# Tuning a minibinder against a YkgJ family cysteine cluster protein

The starting design is a 94-residue helical minibinder that lays its first helix across a YkgJ family cysteine cluster protein from Polyangiaceae. All structures and effects here are computed from predicted interfaces, not measured.

Target: MGVARGGSASGGGDAVVPECTACGTCCFSALPEYVRVFGCDHDRMDDRARGLTHFIGNRCYMRIEDGRCAALTLDAEHGRFLCSIYEVRPDCCRALERGSGACLGELHEKRERPLLALEALRRRAGGASGEGDAGGANGAGTAGGAV

Starting binder: MRKLSKKENLLLKILVSVLEYGAFKQGKPDPSEVKFTDKELDKKAKKLLKKFKELSLDEFLEVIEEAEKEYPNDKNAKRVFNYFKKVVEKKKKQ

Folding the sequences together gives this model.
């Protein structure tokens, strides 16, 4: 299985790229194999973080729930996206740079997904249509295709 | 395939990851494009032999062959795993 999750490096500084905690986009995917967890990543994790991973055959990945990484915490009140395991997140998440080609590709393909997720949470919390200004978690997930 | 021990399963998971982690570190889109020098492969093989010294060399070879099944048509993977098998076979002759 090839995991072509590395993004192409392109110039940063695109003025339209939000702060990562206000963006969250790259942590969204329906693919169960989206965020690869290598042995060195797994070794850094505590039991809580490891509980957010799973094995598919001989390979470890972050769990995907509701179309996004299970570690991504949504703050619907403030419109923020926070990785609950930020300090021990997989190396592929650490390597993903804001404004890189991979980041821009994810943003182009998936920009609506974080917004829809916030709206769904606000609806579930009693339909308050607040205008959360704050961004959400930046889990800097694996760059890859927009699937 | 016989039932693998806990240590053999750990070795299998590591072996399956060698090319994918290499592709990640080298910025390659696919394991088939990862490039390891013979020196790098030799170092990796020797580290694994040391880490899994309680496995017999025959057990080690069997796990390499099992890992190879994850890459049935990948010439680069074939080269890497053949190199590892060669290192283990040399050690058997000592």
């Amino acid at each position: 299985m090839g995991v072509a999750r590395g993004g192409s490096a392109s110039g940063g500084g695109d003025a339209v790229v939000p702060e990562c905690t206000a963006c969250g986009t790259c942590c969204f995917s329906a693919l169960p194999e989206y965020v690869r967890v290598f042995g060195c990543d797994h070794d850094r994790m505590d039991d809580r973080a490891r509980g957010l991973t799973h094995f598919i055959g001989n390979r470890c990945y972050m769990r995907i729930e509701d179309g996004r990484c299970a570690a991504l915490t949504l703050d619907a009140e403030h419109g923020r996206f926070l990785c609950s395991i930020y300090e021990v997140r997989p190396d592929c998440c650490r390597a993903l740079e804001r404004g890189s080609g991979a980041c821009l590709g994810e943003l182009h393909e998936k920009r609506e997904r974080p917004l829809l997720a916030l709206e769904a949470l606000r609806r579930r919390a009693g339909g308050a249509s607040g205008e959360g200004d704050a961004g959400g978690a930046n889990g800097a997930g694996t760059a890859g295709g927009a699937v | 395939m016989r039932k693998l021990s806990k240590k053999e399963n750990l070795l299998l998971k590591i072996l399956v990851s060698v090319l994918e982690y290499g592709a990640f570190k080298q910025g390659k889109p696919d394991p088939s494009e990862v490039k390891f020098t013979d020196k790098e492969l030799d170092k990796k093989a020797k580290k694994l032999l040391k880490k899994f010294k309680e496995l017999s060399l025959d057990e080690f070879l069997e796990v390499i062959e099992e890992a190879e099944k994850e890459y049935p048509n990948d010439k680069n993977a074939k080269r890497v795993f053949n190199y590892f098998k060669k290192v283990v076979e040399k050690k058997k002759k000592q």

Along binder helix 1, Leu12, Lys13 and Val16 rest against the target patch formed by Phe55, Asn58 and Arg59. Ser17 hydrogen-bonds to target Arg36, and Glu20 forms salt bridges with both arginines. Further along, Tyr21 and Phe24 share target Phe38, with Tyr21 also touching Cys40 and Phe24 reaching Asp91, Cys92 and Ala95. From binder helix 3, Glu70 engages target Asn58 and Arg59, while neighboring Tyr71 hydrogen-bonds to that arginine.

Each variant is compared with its parent, the best design up to that point.

## Serine 17 to methionine

Swapping serine 17 to methionine has a strongly negative predicted effect. The serine hydrogen-bonds to target Arg36, whereas the variant has no reliable placement. Methionine lacks the hydroxyl and may be too long for the space.

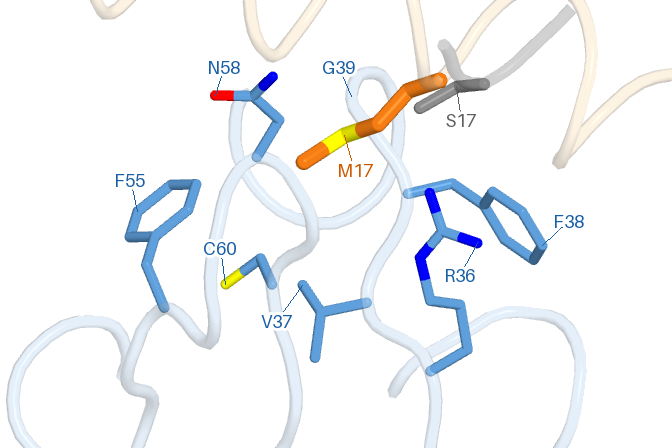
Serine 17 to methionine near target Arg36 and Gly39, with the old side chain gray, the new one orange and target residues blue. These views use one predicted model apiece and draw its polar contacts as dashes; the description keeps to bonds found in a majority of the models.

## Lysine 13 to tyrosine

With lysine 13 changed to tyrosine, the variant comes out ahead in the prediction and becomes the parent. Lysine lies against target Phe55 and Asn58. Tyrosine keeps Phe55, adds Gly39 and His42, and hydrogen-bonds to the histidine. Binder Ser17 also gains a hydrogen bond to the Gly39 backbone, while Val16 loses touch with Asn58. A broad ring with a polar tip probably suits this partly aromatic surface better than a flexible chain.

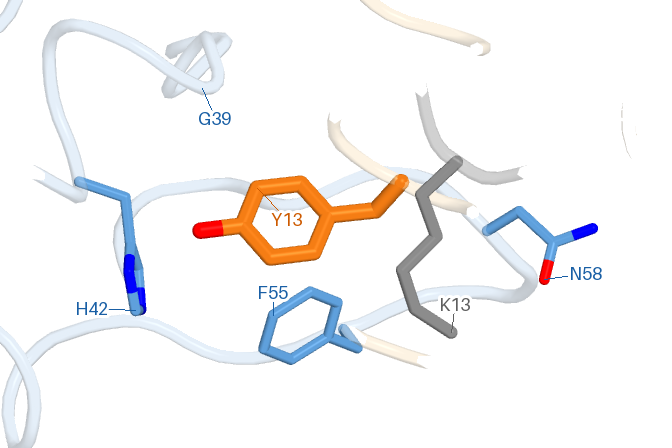
Lysine 13 to tyrosine, with target Gly39, His42, Phe55 and Asn58.

## Proline 29 to glycine

Changing proline 29 to glycine leaves the variant far behind in the prediction. This loop proline has no consistent target contact, so contacts don't explain why the binder's placement becomes uncertain.

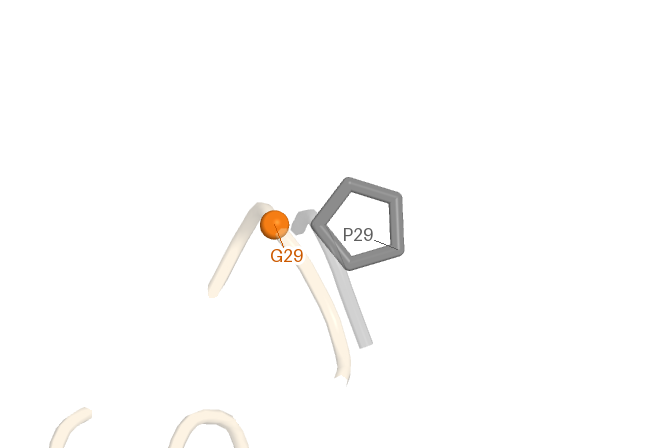
Proline 29 to glycine, overlaid on the parent's pose, with no target residue nearby.

## Serine 17 to phenylalanine, tyrosine 21 to leucine, phenylalanine 24 to histidine

Together, serine 17 to phenylalanine, tyrosine 21 to leucine and phenylalanine 24 to histidine have a large negative predicted effect. In the parent, Ser17 hydrogen-bonds to target Arg36 and Gly39, Tyr21 to Asp91, and both rings lean on Phe38. The variant has no convincing fit. Crowding and lost aromatic packing are both plausible, but the swaps can't be separated.

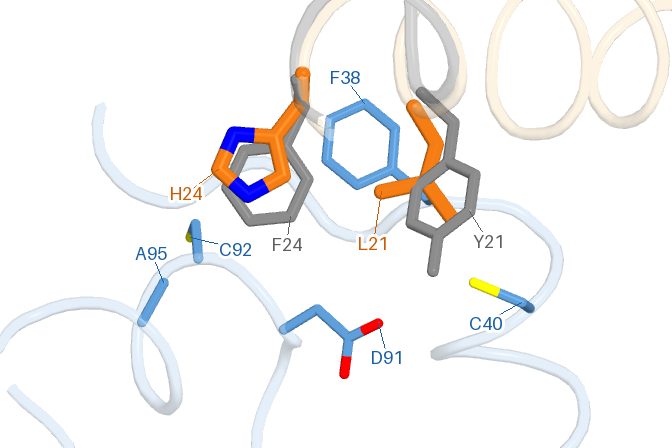
Tyrosine 21 to leucine and phenylalanine 24 to histidine on the parent's pose, near target Phe38 and Asp91.

## Leucine 12 to alanine

Trimming leucine 12 to alanine is strongly negative in the prediction. Leucine rests on target Asn58, and without it the binder isn't placed reliably. A methyl group may be too short to support that edge of the interface.

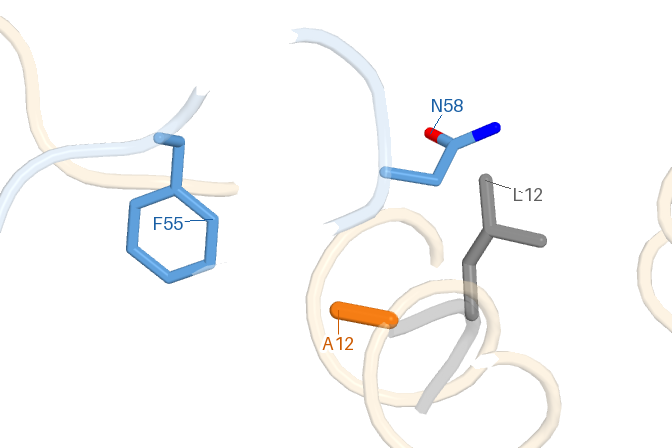
Leucine 12 to alanine on the parent's pose, beside target Phe55 and Asn58.

## Leucine 12 to tyrosine

The leucine 12 to tyrosine variant comes out far behind in the prediction. Instead of touching target Asn58, the new ring meets Gly39, Phe55 and Cys60 and hydrogen-bonds to the backbone of Val37 through Gly39. The binder shifts: its Leu4 reaches Phe55, and its Tyr13 trades packing against His42 and Phe55 for contact with Asp43. The new contacts apparently don't repay the disruption.

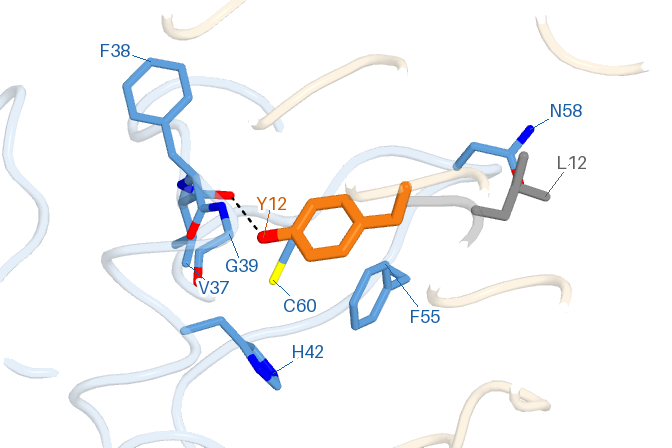
Leucine 12 to tyrosine, with target Gly39, Phe55, Asn58 and Cys60.

## Valine 16 to glutamate

For valine 16 to glutamate, the predicted effect is sharply negative. Valine sits against target Arg59, and although glutamate could in principle pair with arginine, no dependable complex emerges. Binder Glu20 and Glu70 already serve that charge, so another acid may mainly add repulsion.

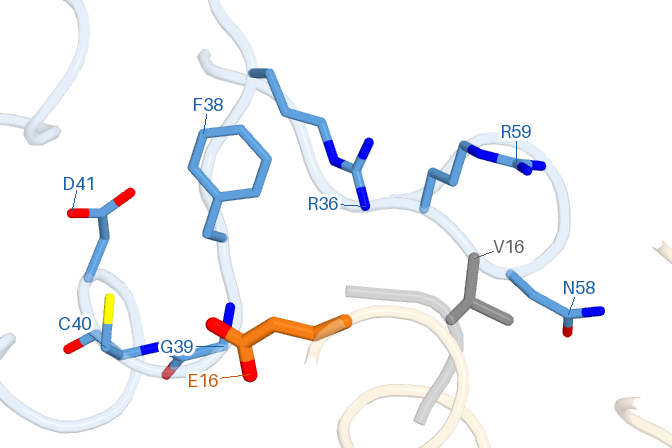
Valine 16 to glutamate on the parent's pose, near target Arg36, Asn58 and Arg59.

## Leucine 12 to phenylalanine, tyrosine 13 to glutamine, glutamate 70 to tyrosine

Combining leucine 12 to phenylalanine, tyrosine 13 to glutamine and glutamate 70 to tyrosine puts the variant far behind in the prediction. Its placement is uncertain. The swaps enlarge the side chain on target Asn58, remove the ring on His42 and take an acid from Arg59, any of which could matter.

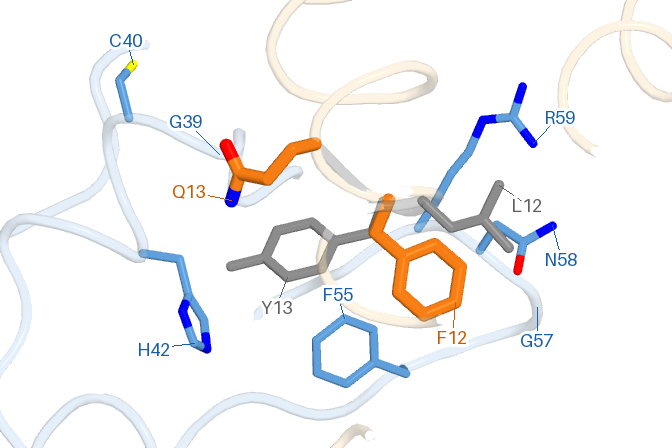
Leucine 12 to phenylalanine and tyrosine 13 to glutamine on the parent's pose, near target His42, Phe55 and Asn58.

## Lysine 51 to leucine

A large negative predicted effect follows from swapping lysine 51 to leucine. In the parent, this helix 2 lysine forms a salt bridge with target Asp43. Leucine can't, which may be why the variant finds no clear docking position.

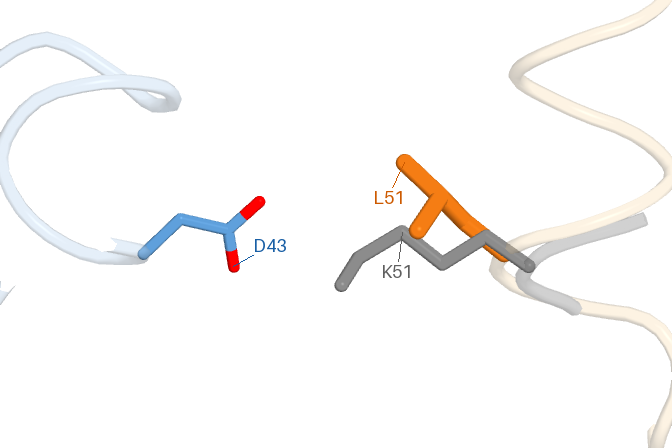
Lysine 51 to leucine on the parent's pose, beside target Asp43.

## Leucine 10 to phenylalanine, proline 29 to glycine, glutamate 70 to aspartate

The variant carrying leucine 10 to phenylalanine, proline 29 to glycine and glutamate 70 to aspartate comes out ahead in the prediction, and all three swaps carry forward. Leu10 has no regular partner, but Phe10 reaches target His42 and Phe55. Binder Asp70 keeps the Asn58 hydrogen bond and Arg59 salt bridge, and Tyr13 gains contact with Arg59.

The added ring is a tempting explanation, though no swap can be credited alone. Gly29 stays clear of the target and is tolerated here despite its cost in isolation, suggesting that its effect depends on context.

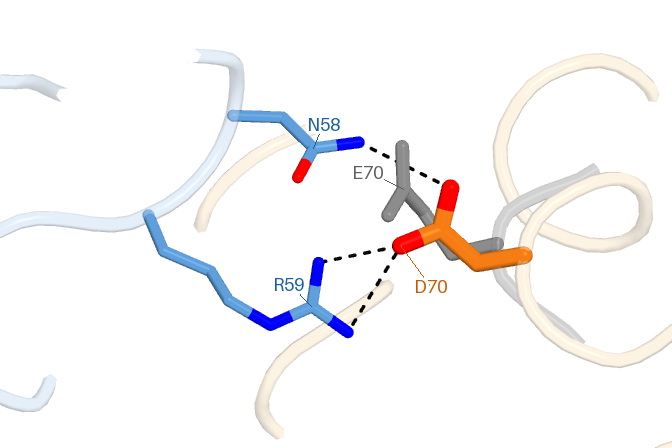
Glutamate 70 to aspartate, with target Asn58 and Arg59.

## Glutamate 68 to leucine

Swapping glutamate 68 to leucine has a positive predicted effect, making this the new parent. Neither side chain at this helix 3 position steadily touches the target, so the contacts offer no explanation. An effect on the binder's own fold is possible.

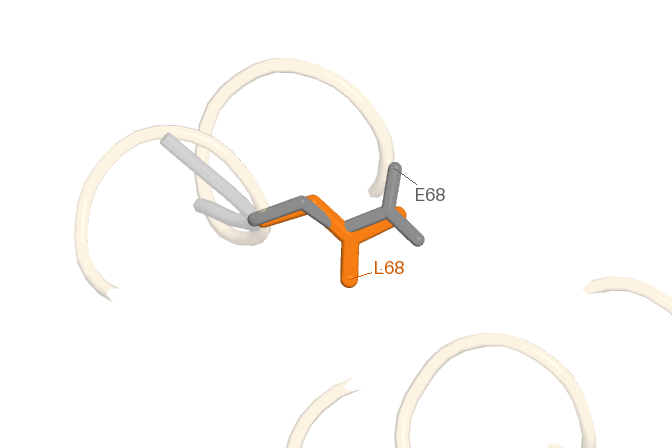
Glutamate 68 to leucine, with no target residue close enough to draw.

## Glutamate 20 to aspartate

Shortening glutamate 20 to aspartate drops the variant far behind in the prediction. Glutamate lies along target Arg36 and pairs with both it and Arg59, while the variant can't be docked with confidence. The charge is unchanged, so reach probably matters.

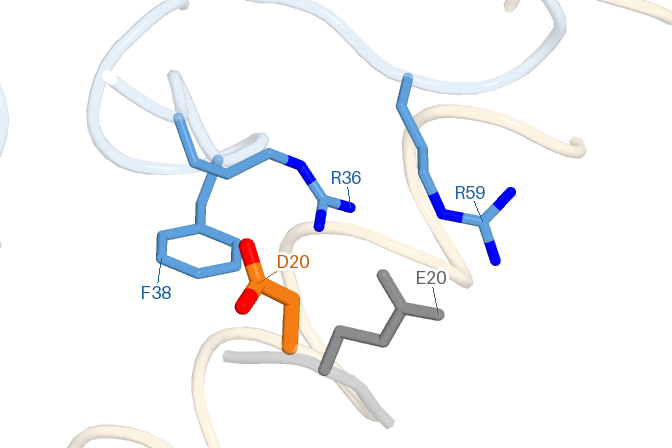
Glutamate 20 to aspartate on the parent's pose, near target Arg36, Phe38 and Arg59.

## Leucine 12 to isoleucine, glutamate 20 to glutamine, tyrosine 21 to phenylalanine

With leucine 12 to isoleucine, glutamate 20 to glutamine and tyrosine 21 to phenylalanine, the predicted effect is strongly negative. No trustworthy complex results. These modest-looking swaps alter the branching beside target Asn58, neutralize the arginines' partner and delete the hydroxyl bonded to Asp91. Their individual costs are unknown.

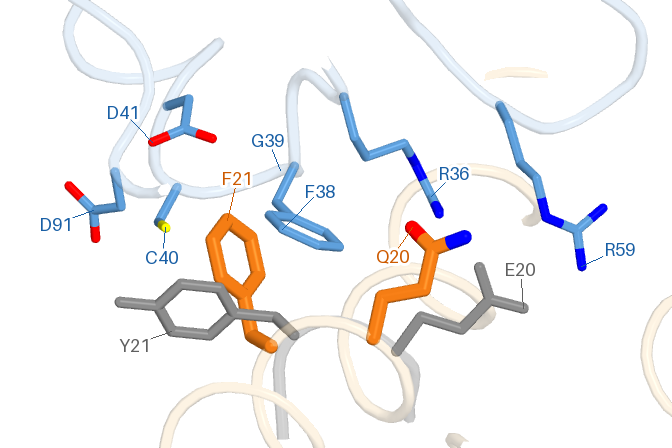
Glutamate 20 to glutamine and tyrosine 21 to phenylalanine on the parent's pose, near target Arg36, Arg59 and Asp91.

## Phenylalanine 10 to histidine

Phenylalanine 10 to histidine comes out far behind in the prediction. The parent's ring presses against target His42, whereas histidine only grazes Asp43, and binder Tyr13 loses its Arg59 contact. This spot seems to prefer a larger, less polar ring.

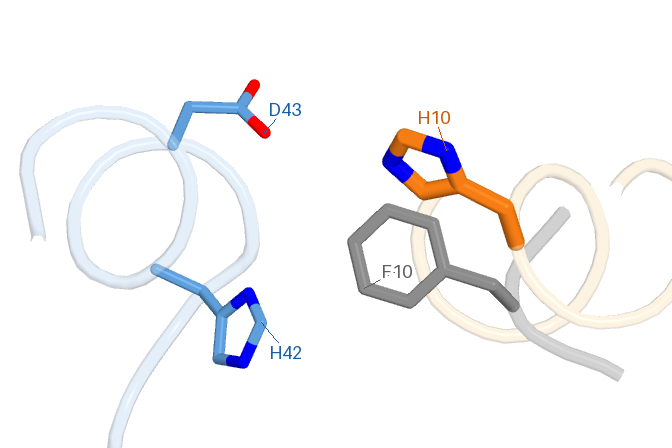
Phenylalanine 10 to histidine, with target His42 and Asp43.

## Leucine 12 to glutamine, tyrosine 13 to phenylalanine, glutamate 20 to glutamine

Changing leucine 12 to glutamine, tyrosine 13 to phenylalanine and glutamate 20 to glutamine has a heavily negative predicted effect. In this parent, Tyr13 hydrogen-bonds to the target backbone from Val37 through Gly39. The variant lacks that hydroxyl, the charge at 20 and the nonpolar contact at 12. Any of these could explain its unresolved placement.

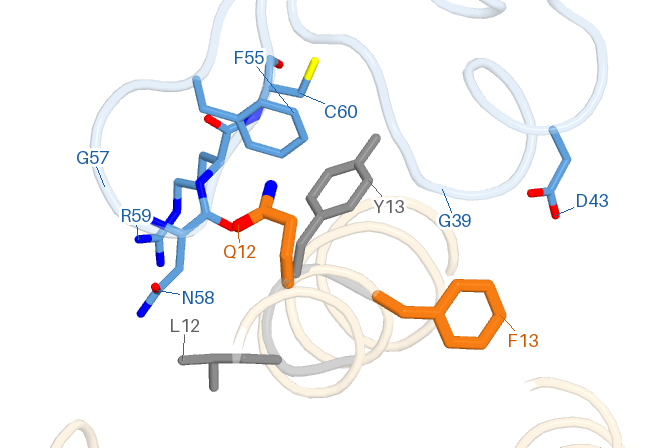
Leucine 12 to glutamine and tyrosine 13 to phenylalanine on the parent's pose, near target Gly39, Phe55 and Asn58.

## Serine 17 to asparagine

Going from serine 17 to asparagine leaves the design far behind in the prediction. Serine hydrogen-bonds to the target's Gly39 backbone, and the variant has no dependable fit. Since asparagine can also hydrogen-bond, size is the likelier problem, consistent with methionine.

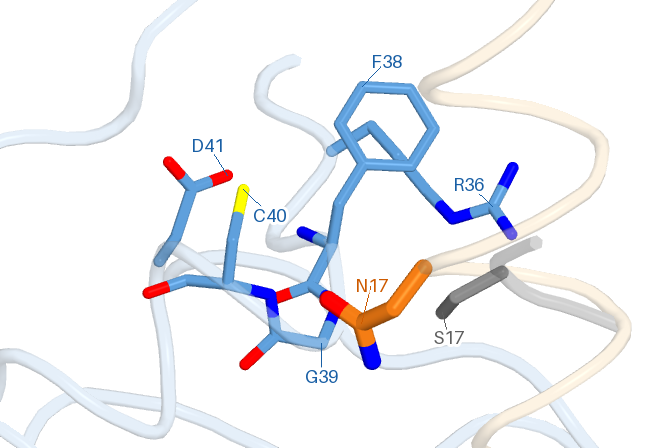
Serine 17 to asparagine on the parent's pose, near target Arg36, Phe38 and Gly39.

## Leucine 12 to phenylalanine, phenylalanine 24 to tyrosine, lysine 51 to glutamate

For leucine 12 to phenylalanine, phenylalanine 24 to tyrosine and lysine 51 to glutamate together, the predicted effect is very negative. The variant doesn't settle convincingly on the target. It adds bulk beside target Asn58, adds a hydroxyl to the ring touching Phe38, Asp91 and Cys92, and makes Asp43's partner an acid. Repulsion is plausible, but no swap is isolated.

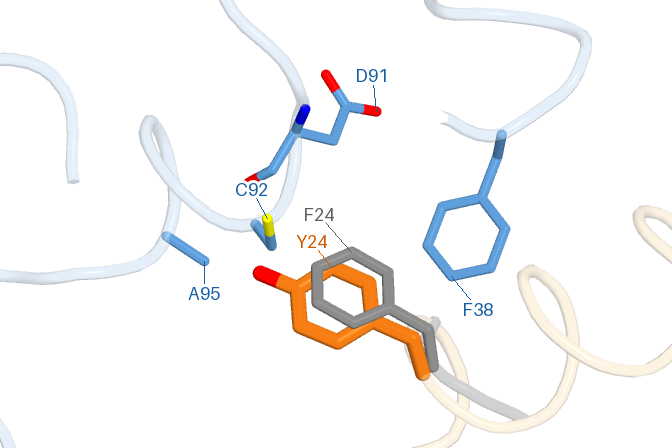
Phenylalanine 24 to tyrosine on the parent's pose, near target Phe38, Asp91, Cys92 and Ala95.

## The resulting design and what the target wants

The best design comes out far ahead of the start in the prediction. It carries leucine 10 to phenylalanine, lysine 13 to tyrosine, proline 29 to glycine, glutamate 68 to leucine and glutamate 70 to aspartate.

Final binder: MRKLSKKENFLLYILVSVLEYGAFKQGKGDPSEVKFTDKELDKKAKKLLKKFKELSLDEFLEVIEEALKDYPNDKNAKRVFNYFKKVVEKKKKQ

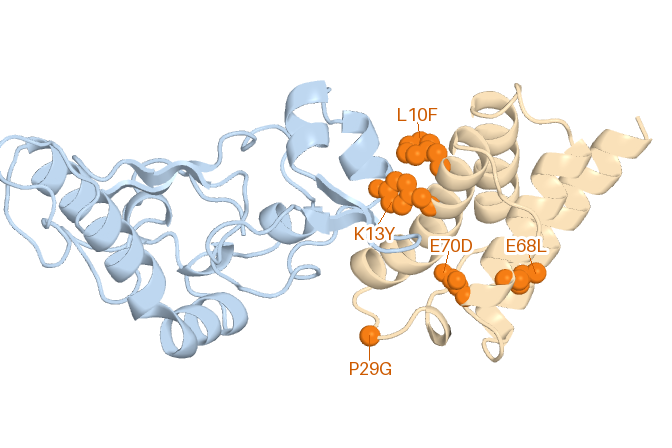
The final complex, with the target pale blue, the binder pale orange and side chains changed from the start as orange spheres.

The predictions favor a helix with aromatic groups at both ends of its contact face. Binder Phe10 and Tyr13 cover the region around target His42, with Tyr13 also bonding to backbone. Binder Tyr21 and Phe24 cover target Phe38 and Asp91, though they are tested only in combinations. Between these pairs, the binder fares best with aliphatic Leu12 and Val16, a small Ser17, and a full-length Glu20 spanning target Arg36 and Arg59. From the other helices, the predictions favor a positive Lys51 facing target Asp43 and accept either acid at 70 facing Arg59.

They disfavor enlarging position 17, shrinking or enlarging 12, placing an acid at 16 or histidine at 10, shortening 20, and removing the charge at 51.